Scientist: The surface this binder covers is a long stripe on a helix of the target, a holin, with leucines, isoleucines and valines flanked by polar side chains. Our 82-residue minibinder lays two helices along it.

Target: MDEFNPGGGTLGAIGAAITAFIGGFFWLRKTLASTAADVAGDRAEVNMIQVLQEENARLRERLTAVEQERNEQFKQIADLSAQLQIIQDKVQTLTTTNQQLSEEVQRLRAAVERTS

Starting binder: MSKEELEELKKEIVKAPEKIAKRSEQYKDIAELIIYAGGLLELVQRIENGEIEPPSEEYMIALRDELAKVIQEIKEKYKEVV

Structure prediction before any mutation:
Amino acid sequence: MDEFNPGGGTLGAIGAAITAFIGGFFWLRKTLASTAADVAGDRAEVNMIQVLQEENARLRERLTAVEQERNEQFKQIADLSAQLQIIQDKVQTLTTTNQQLSEEVQRLRAAVERTS
Amino acid sequence: MSKEELEELKKEIVKAPEKIAKRSEQYKDIAELIIYAGGLLELVQRIENGEIEPPSEEYMIALRDELAKVIQEIKEKYKEVV
């Protein structure tokens, strides 16, 4: 597997969301520290906590959606696996029957040649 | 058994090996597709078990779609031989 392209998919989106959360947290702290030279430090910490709580909720919601999509894909693949097993069993039976038929034809040819 | 029945049987016996060989080749082709589909399933199992780094969602959808396509092809070839 020489080429693995991880960008743009569900896992890439999860990594981007985590990176955005961390980056947004540091940016928010910097912004609040630089603009909170006034006496609103305690209110700024409460607002930052509320922002982080909302972002955490959004990240959890997105993670849940990603997990559900992944579970649906594995469920569909499991159904396909069951279908494959059924067909594999049927093909094995056909192969065995065909081998038995080949052997029977050979016996019949020998019998016909003996009576000619 | 009449003479005509015996001669018809002899004709059928002479032609049977060609029919059996054709069927055997068709089953081999289906078996090769089944082996390919099994490889795709093993890849999925390794991803699910964490043995392989989880790929993108687009890659997983493509893998599922390829598996579905191969299984549909197997079903169609199976209908041709039953």

Colleague: We compare each candidate with the baseline, the best binder so far. The structures and the shifts in binding are computed predictions, not measurements.

Scientist: Could Y27W weaken the interaction?

Colleague: Yes, it likely weakens it greatly. Tyr27, on the binder's first helix, rests against target Leu94, Thr95 and Asn98. With tryptophan there is no reliable bound arrangement, perhaps because the larger ring doesn't fit.

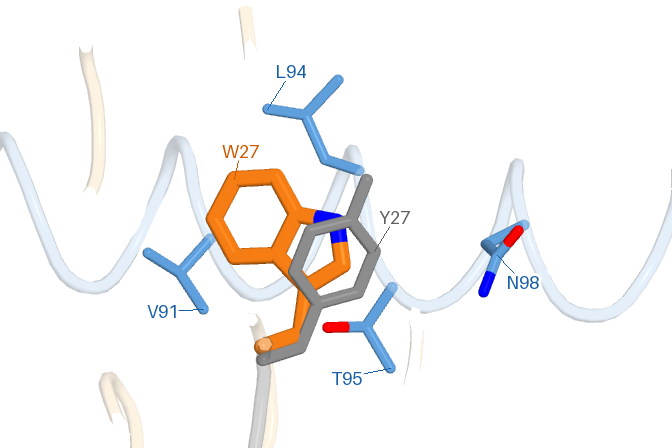
Y27W near target Leu94, Thr95 and Asn98, with the old side chain gray, the new one orange and target residues blue. Throughout, dashed lines are the polar contacts of just the one model drawn; the description keeps to bonds found in a majority of the models.

Scientist: Does I34V+E48I+E57D lose affinity?

Colleague: Yes, predicted affinity falls. In the baseline, binder Ile34 meets target Leu84, Gln88 and Val91, binder Glu48 touches target Phe74, and binder Glu57 lies near the target's similarly charged Glu69. This candidate can't be placed with confidence, and no single change can be blamed.

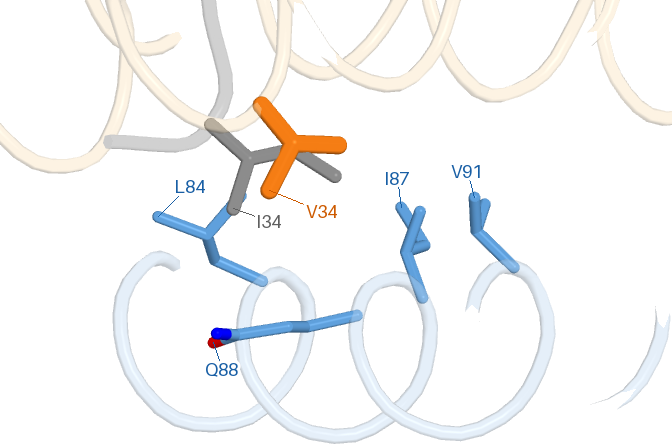
I34V beside target Leu84, Gln88 and Val91.

Scientist: Up, down or flat after R64V?

Colleague: Up, by prediction. On the binder's second helix, Arg64 hydrogen-bonds to target Gln76 and touches Ile77. Valine gives up the bond but nestles against both, suggesting that a compact nonpolar group suits this spot. R64V enters the baseline.

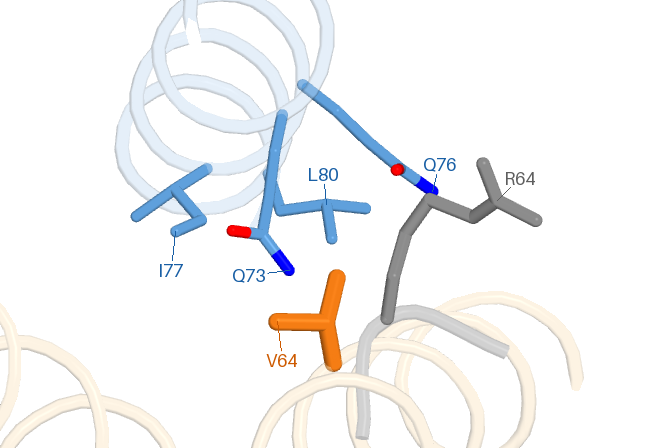
R64V beside target Gln76 and Ile77.

Scientist: Is E48F a good or bad idea for binding?

Colleague: Good; modelled affinity rises. Binder Glu48 touches target Phe74 and Ile77. Phenylalanine keeps those, reaches target Arg70 and Gln73, and adds a backbone hydrogen bond with Arg70. An aromatic ring plausibly covers this partly greasy patch better than a carboxylate. We carry it forward.

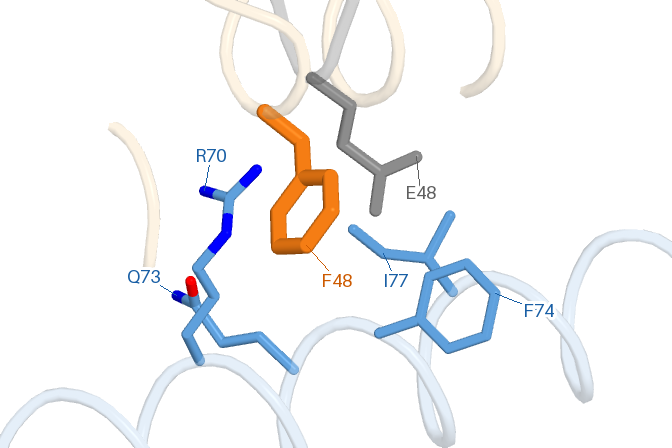
E48F among target Arg70, Gln73, Phe74 and Ile77.

Scientist: Could R23Q+F48Q+L67K weaken binding?

Colleague: Yes, a steep drop is expected, with no dependable pose. Binder Arg23 only grazes the target, but the other changes remove the Phe48 ring and put a charge where binder Leu67 meets target Leu80. Lost nonpolar packing is a likely cause, though the effects aren't separated.

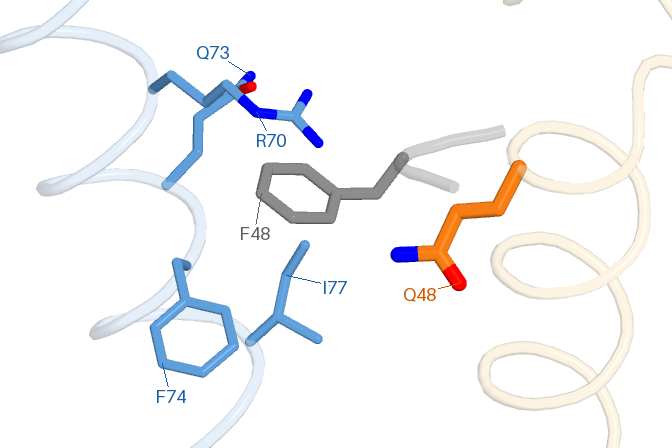
F48Q near target Phe74 and Ile77, with the candidate laid onto the baseline's pose.

Scientist: Does the L41F candidate lose affinity?

Colleague: Yes, the computed loss is large. Binder Leu41 sits against target Ser81 and Leu84, and phenylalanine also reaches Ile77 and Leu80. Some contacts appear elsewhere, but binder Phe48 loses its hydrogen bond to target Arg70, and binder Ile71 leaves target Leu84. The extra bulk may shift its neighbours out of place.

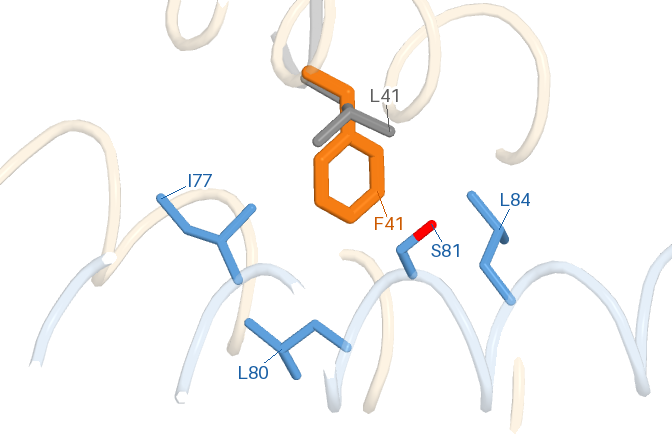
L41F near target Ile77, Leu80, Ser81 and Leu84, with the old binder laid onto the new pose.

Scientist: Which way does binding go with I71K?

Colleague: Far down, in the prediction. Binder Ile71 lies against target Leu80 and Leu84, and with lysine no convincing complex emerges. Burying a charge against those leucines is probably too costly.

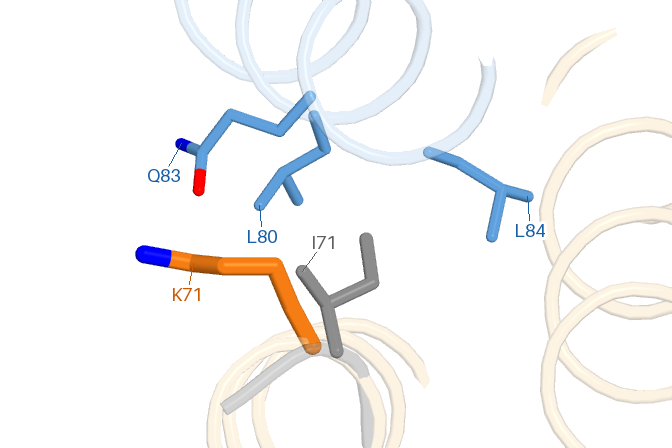
I71K near target Leu80 and Leu84, with the candidate laid onto the baseline's pose.

Scientist: P17E+Y27L+M60F: good idea or bad?

Colleague: Good; affinity should rise. Binder Pro17 touches target Arg109, whereas glutamate forms a salt bridge with it and meets Val105. Binder Leu27 keeps tyrosine's contacts with target Leu94 and Thr95, while binder Arg23 takes over target Asn98. Binder Phe60, like the methionine, only brushes the target. The charge pairing may help, but credit belongs to the group, and all three join the baseline.

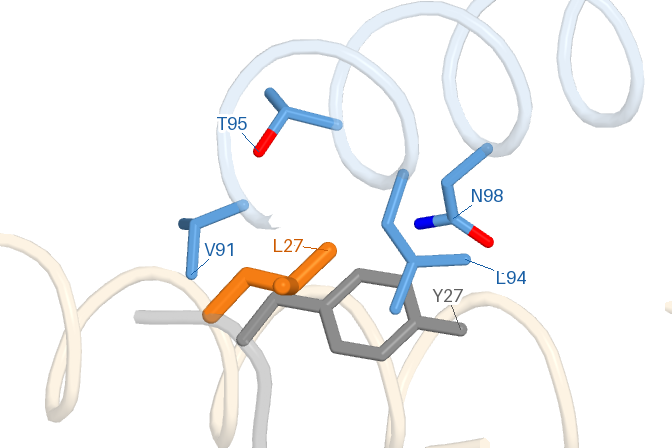
Y27L beside target Leu94, Thr95 and Asn98.

Scientist: Might E17W+I74F+K75I weaken the interaction?

Colleague: Yes, it is predicted to weaken sharply. Binder Trp17 still touches target Val105 but forfeits the salt bridge, and binder Ile75 loses lysine's hydrogen bond to target Gln83. Binder Phe74 keeps target Ile87 and adds Val91. Lost polar pairing or added bulk could be responsible.

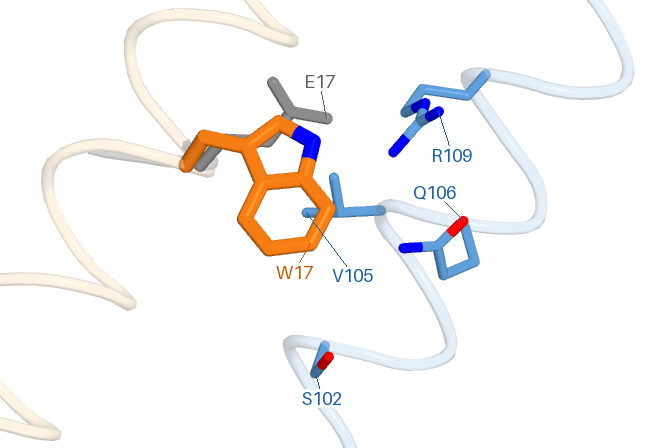
E17W beside target Val105 and Arg109.

Scientist: Does A68Q cost affinity?

Colleague: No, predicted affinity is preserved. The binder touches target Leu80 with either alanine or glutamine, so there seems to be room for a longer side chain but little to gain. The baseline stays.

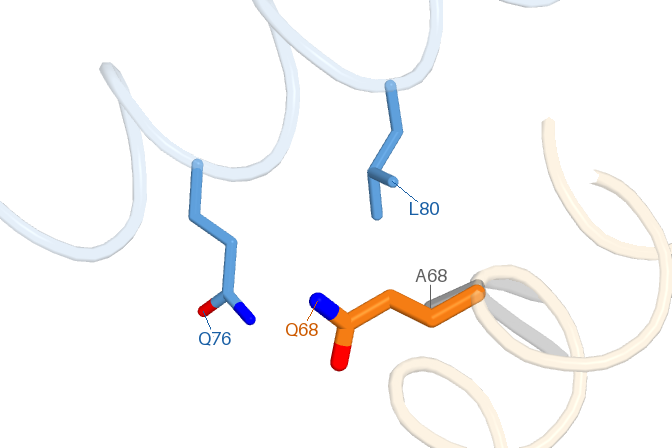
A68Q beside target Gln76 and Leu80.

Scientist: Up, down or flat for E17Y+K75I+Y78L?

Colleague: Flat, as modelled. Binder Tyr17 leans on target Arg109 without a salt bridge, and binder Ile75 keeps target Ile87 but drops Gln83. Binder Leu78 holds target Ile87 and Val91 while releasing Lys90 and Leu94. A new hydrogen bond from binder Arg23 to target Asn98 may compensate. Nothing is kept, but the salt bridge looks dispensable here.

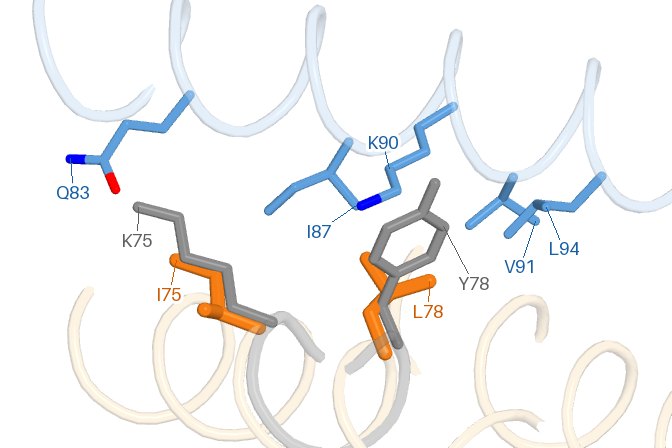
Y78L and K75I near target Gln83, Ile87 and Val91.

Scientist: Is A37D+L41I+A68M good or bad for binding?

Colleague: Bad; computed binding drops heavily. Binder Asp37 puts a charge where alanine meets target Leu84, which is my main suspect. But binder Ile41 alters the shape against target Ser81 and Leu84, and binder Met68 only skims target Leu80, so either could contribute.

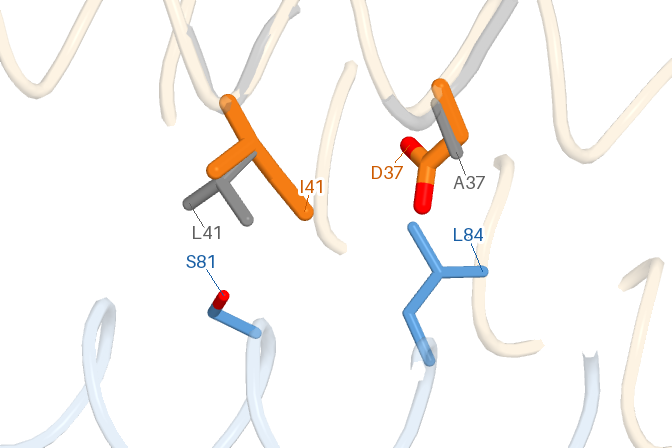
L41I and A37D near target Ser81 and Leu84, with the old binder laid onto the new pose.

Scientist: Could K75L loosen the interaction?

Colleague: Unlikely; it is expected to stay similar. Leucine loses binder Lys75's hydrogen bond to target Gln83 while still touching Ile87, so that bond apparently adds little. The baseline keeps lysine.

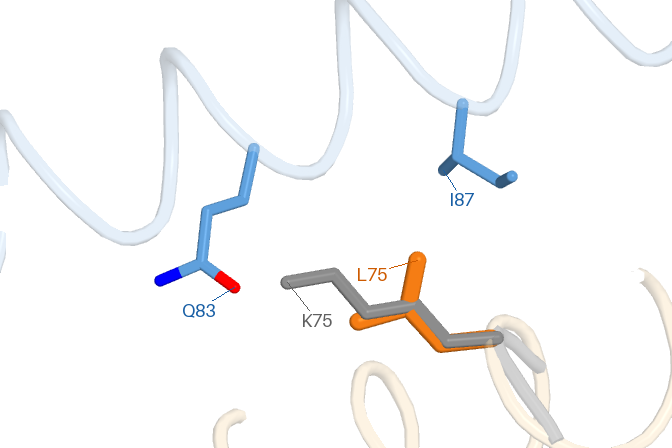
K75L beside target Gln83 and Ile87.

Scientist: Does the I71L candidate lose affinity?

Colleague: No, modelled affinity holds. Binder Leu71 retains isoleucine's contacts with target Leu80 and Leu84 and adds Gln83. Given the lysine result, nonpolar character seems to matter more here than exact branching. Isoleucine stays.

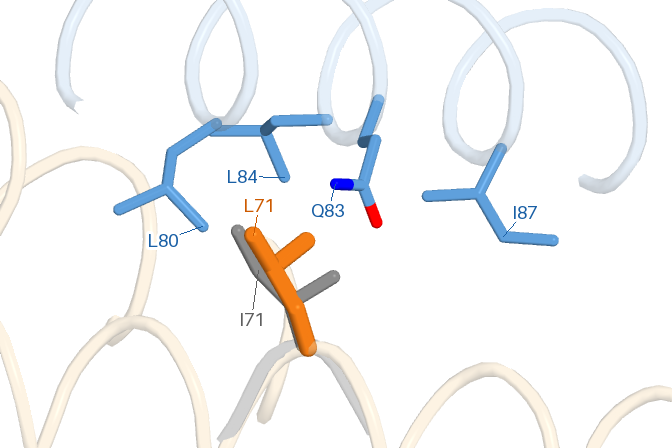
I71L among target Leu80, Gln83 and Leu84.

Scientist: Does binding rise, fall or hold with Y78R?

Colleague: It is predicted to hold. Binder Tyr78 spans target Ile87, Lys90, Val91 and Leu94, while arginine keeps only Ile87. The hydrogen bond from binder Arg23 to target Asn98 appears again, but the contacts don't clearly explain the tolerance. The baseline is unchanged.

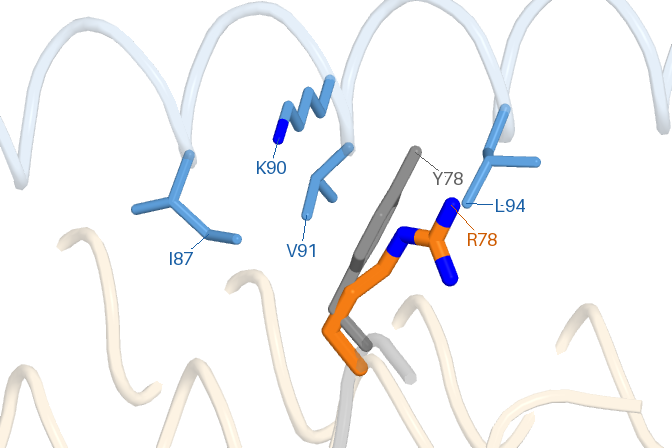
Y78R near target Ile87, Lys90, Val91 and Leu94.

Scientist: And L27S+A68N+Y78L, good idea or bad?

Colleague: Neither, really; computed binding is steady. Binder Ser27 scarcely reaches target Leu94 and Thr95, which leucine covers. Binder Asn68 still meets target Leu80, and binder Leu78 retains only target Ile87. These positions seem forgiving in this combination, though none of the changes is adopted.

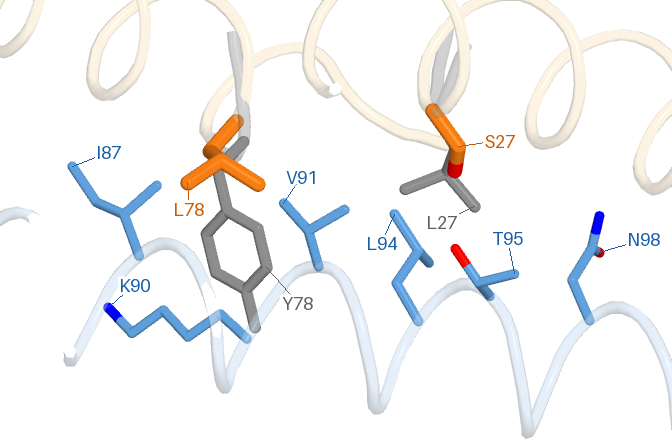
Y78L and L27S near target Ile87, Val91, Leu94 and Thr95.

Scientist: Which design comes out best overall?

Colleague: The one carrying P17E+Y27L+E48F+M60F+R64V. It is predicted to bind far better than the start, with a confidently modelled interface.

Its sequence: MSKEELEELKKEIVKAEEKIAKRSEQLKDIAELIIYAGGLLELVQRIFNGEIEPPSEEYFIALVDELAKVIQEIKEKYKEVV

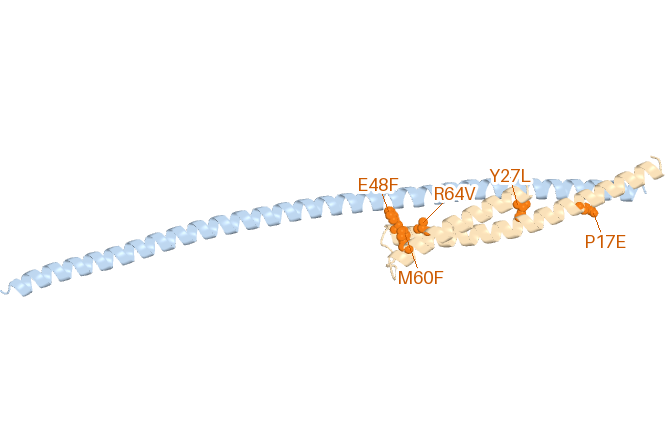
The whole final complex, with the target pale blue, the binder pale orange and side chains that differ from the start as orange spheres.

Scientist: So what does this target want from a binder?

Colleague: The predictions favor a closely fitted nonpolar stripe. Binder Ala37, Leu41, Leu67 and isoleucine or leucine at 71 surround target Leu80 and Leu84, while binder Ile13, Ile20, Ile34 and Ile74 extend the contact along the helix. The clearest gains come from phenylalanine at binder position 48, over target Phe74 and Ile77, and compact valine at binder position 64. Binder Glu17 opposite target Arg109 is favored as part of a group with binder Leu27 and Phe60.

Binder positions 68, 75 and 78 accept varied side chains. The predictions argue against tryptophan at 27, phenylalanine at 41 and lysine at 71, and, less certainly, against charges at 37 and 67, which also face the target's leucines.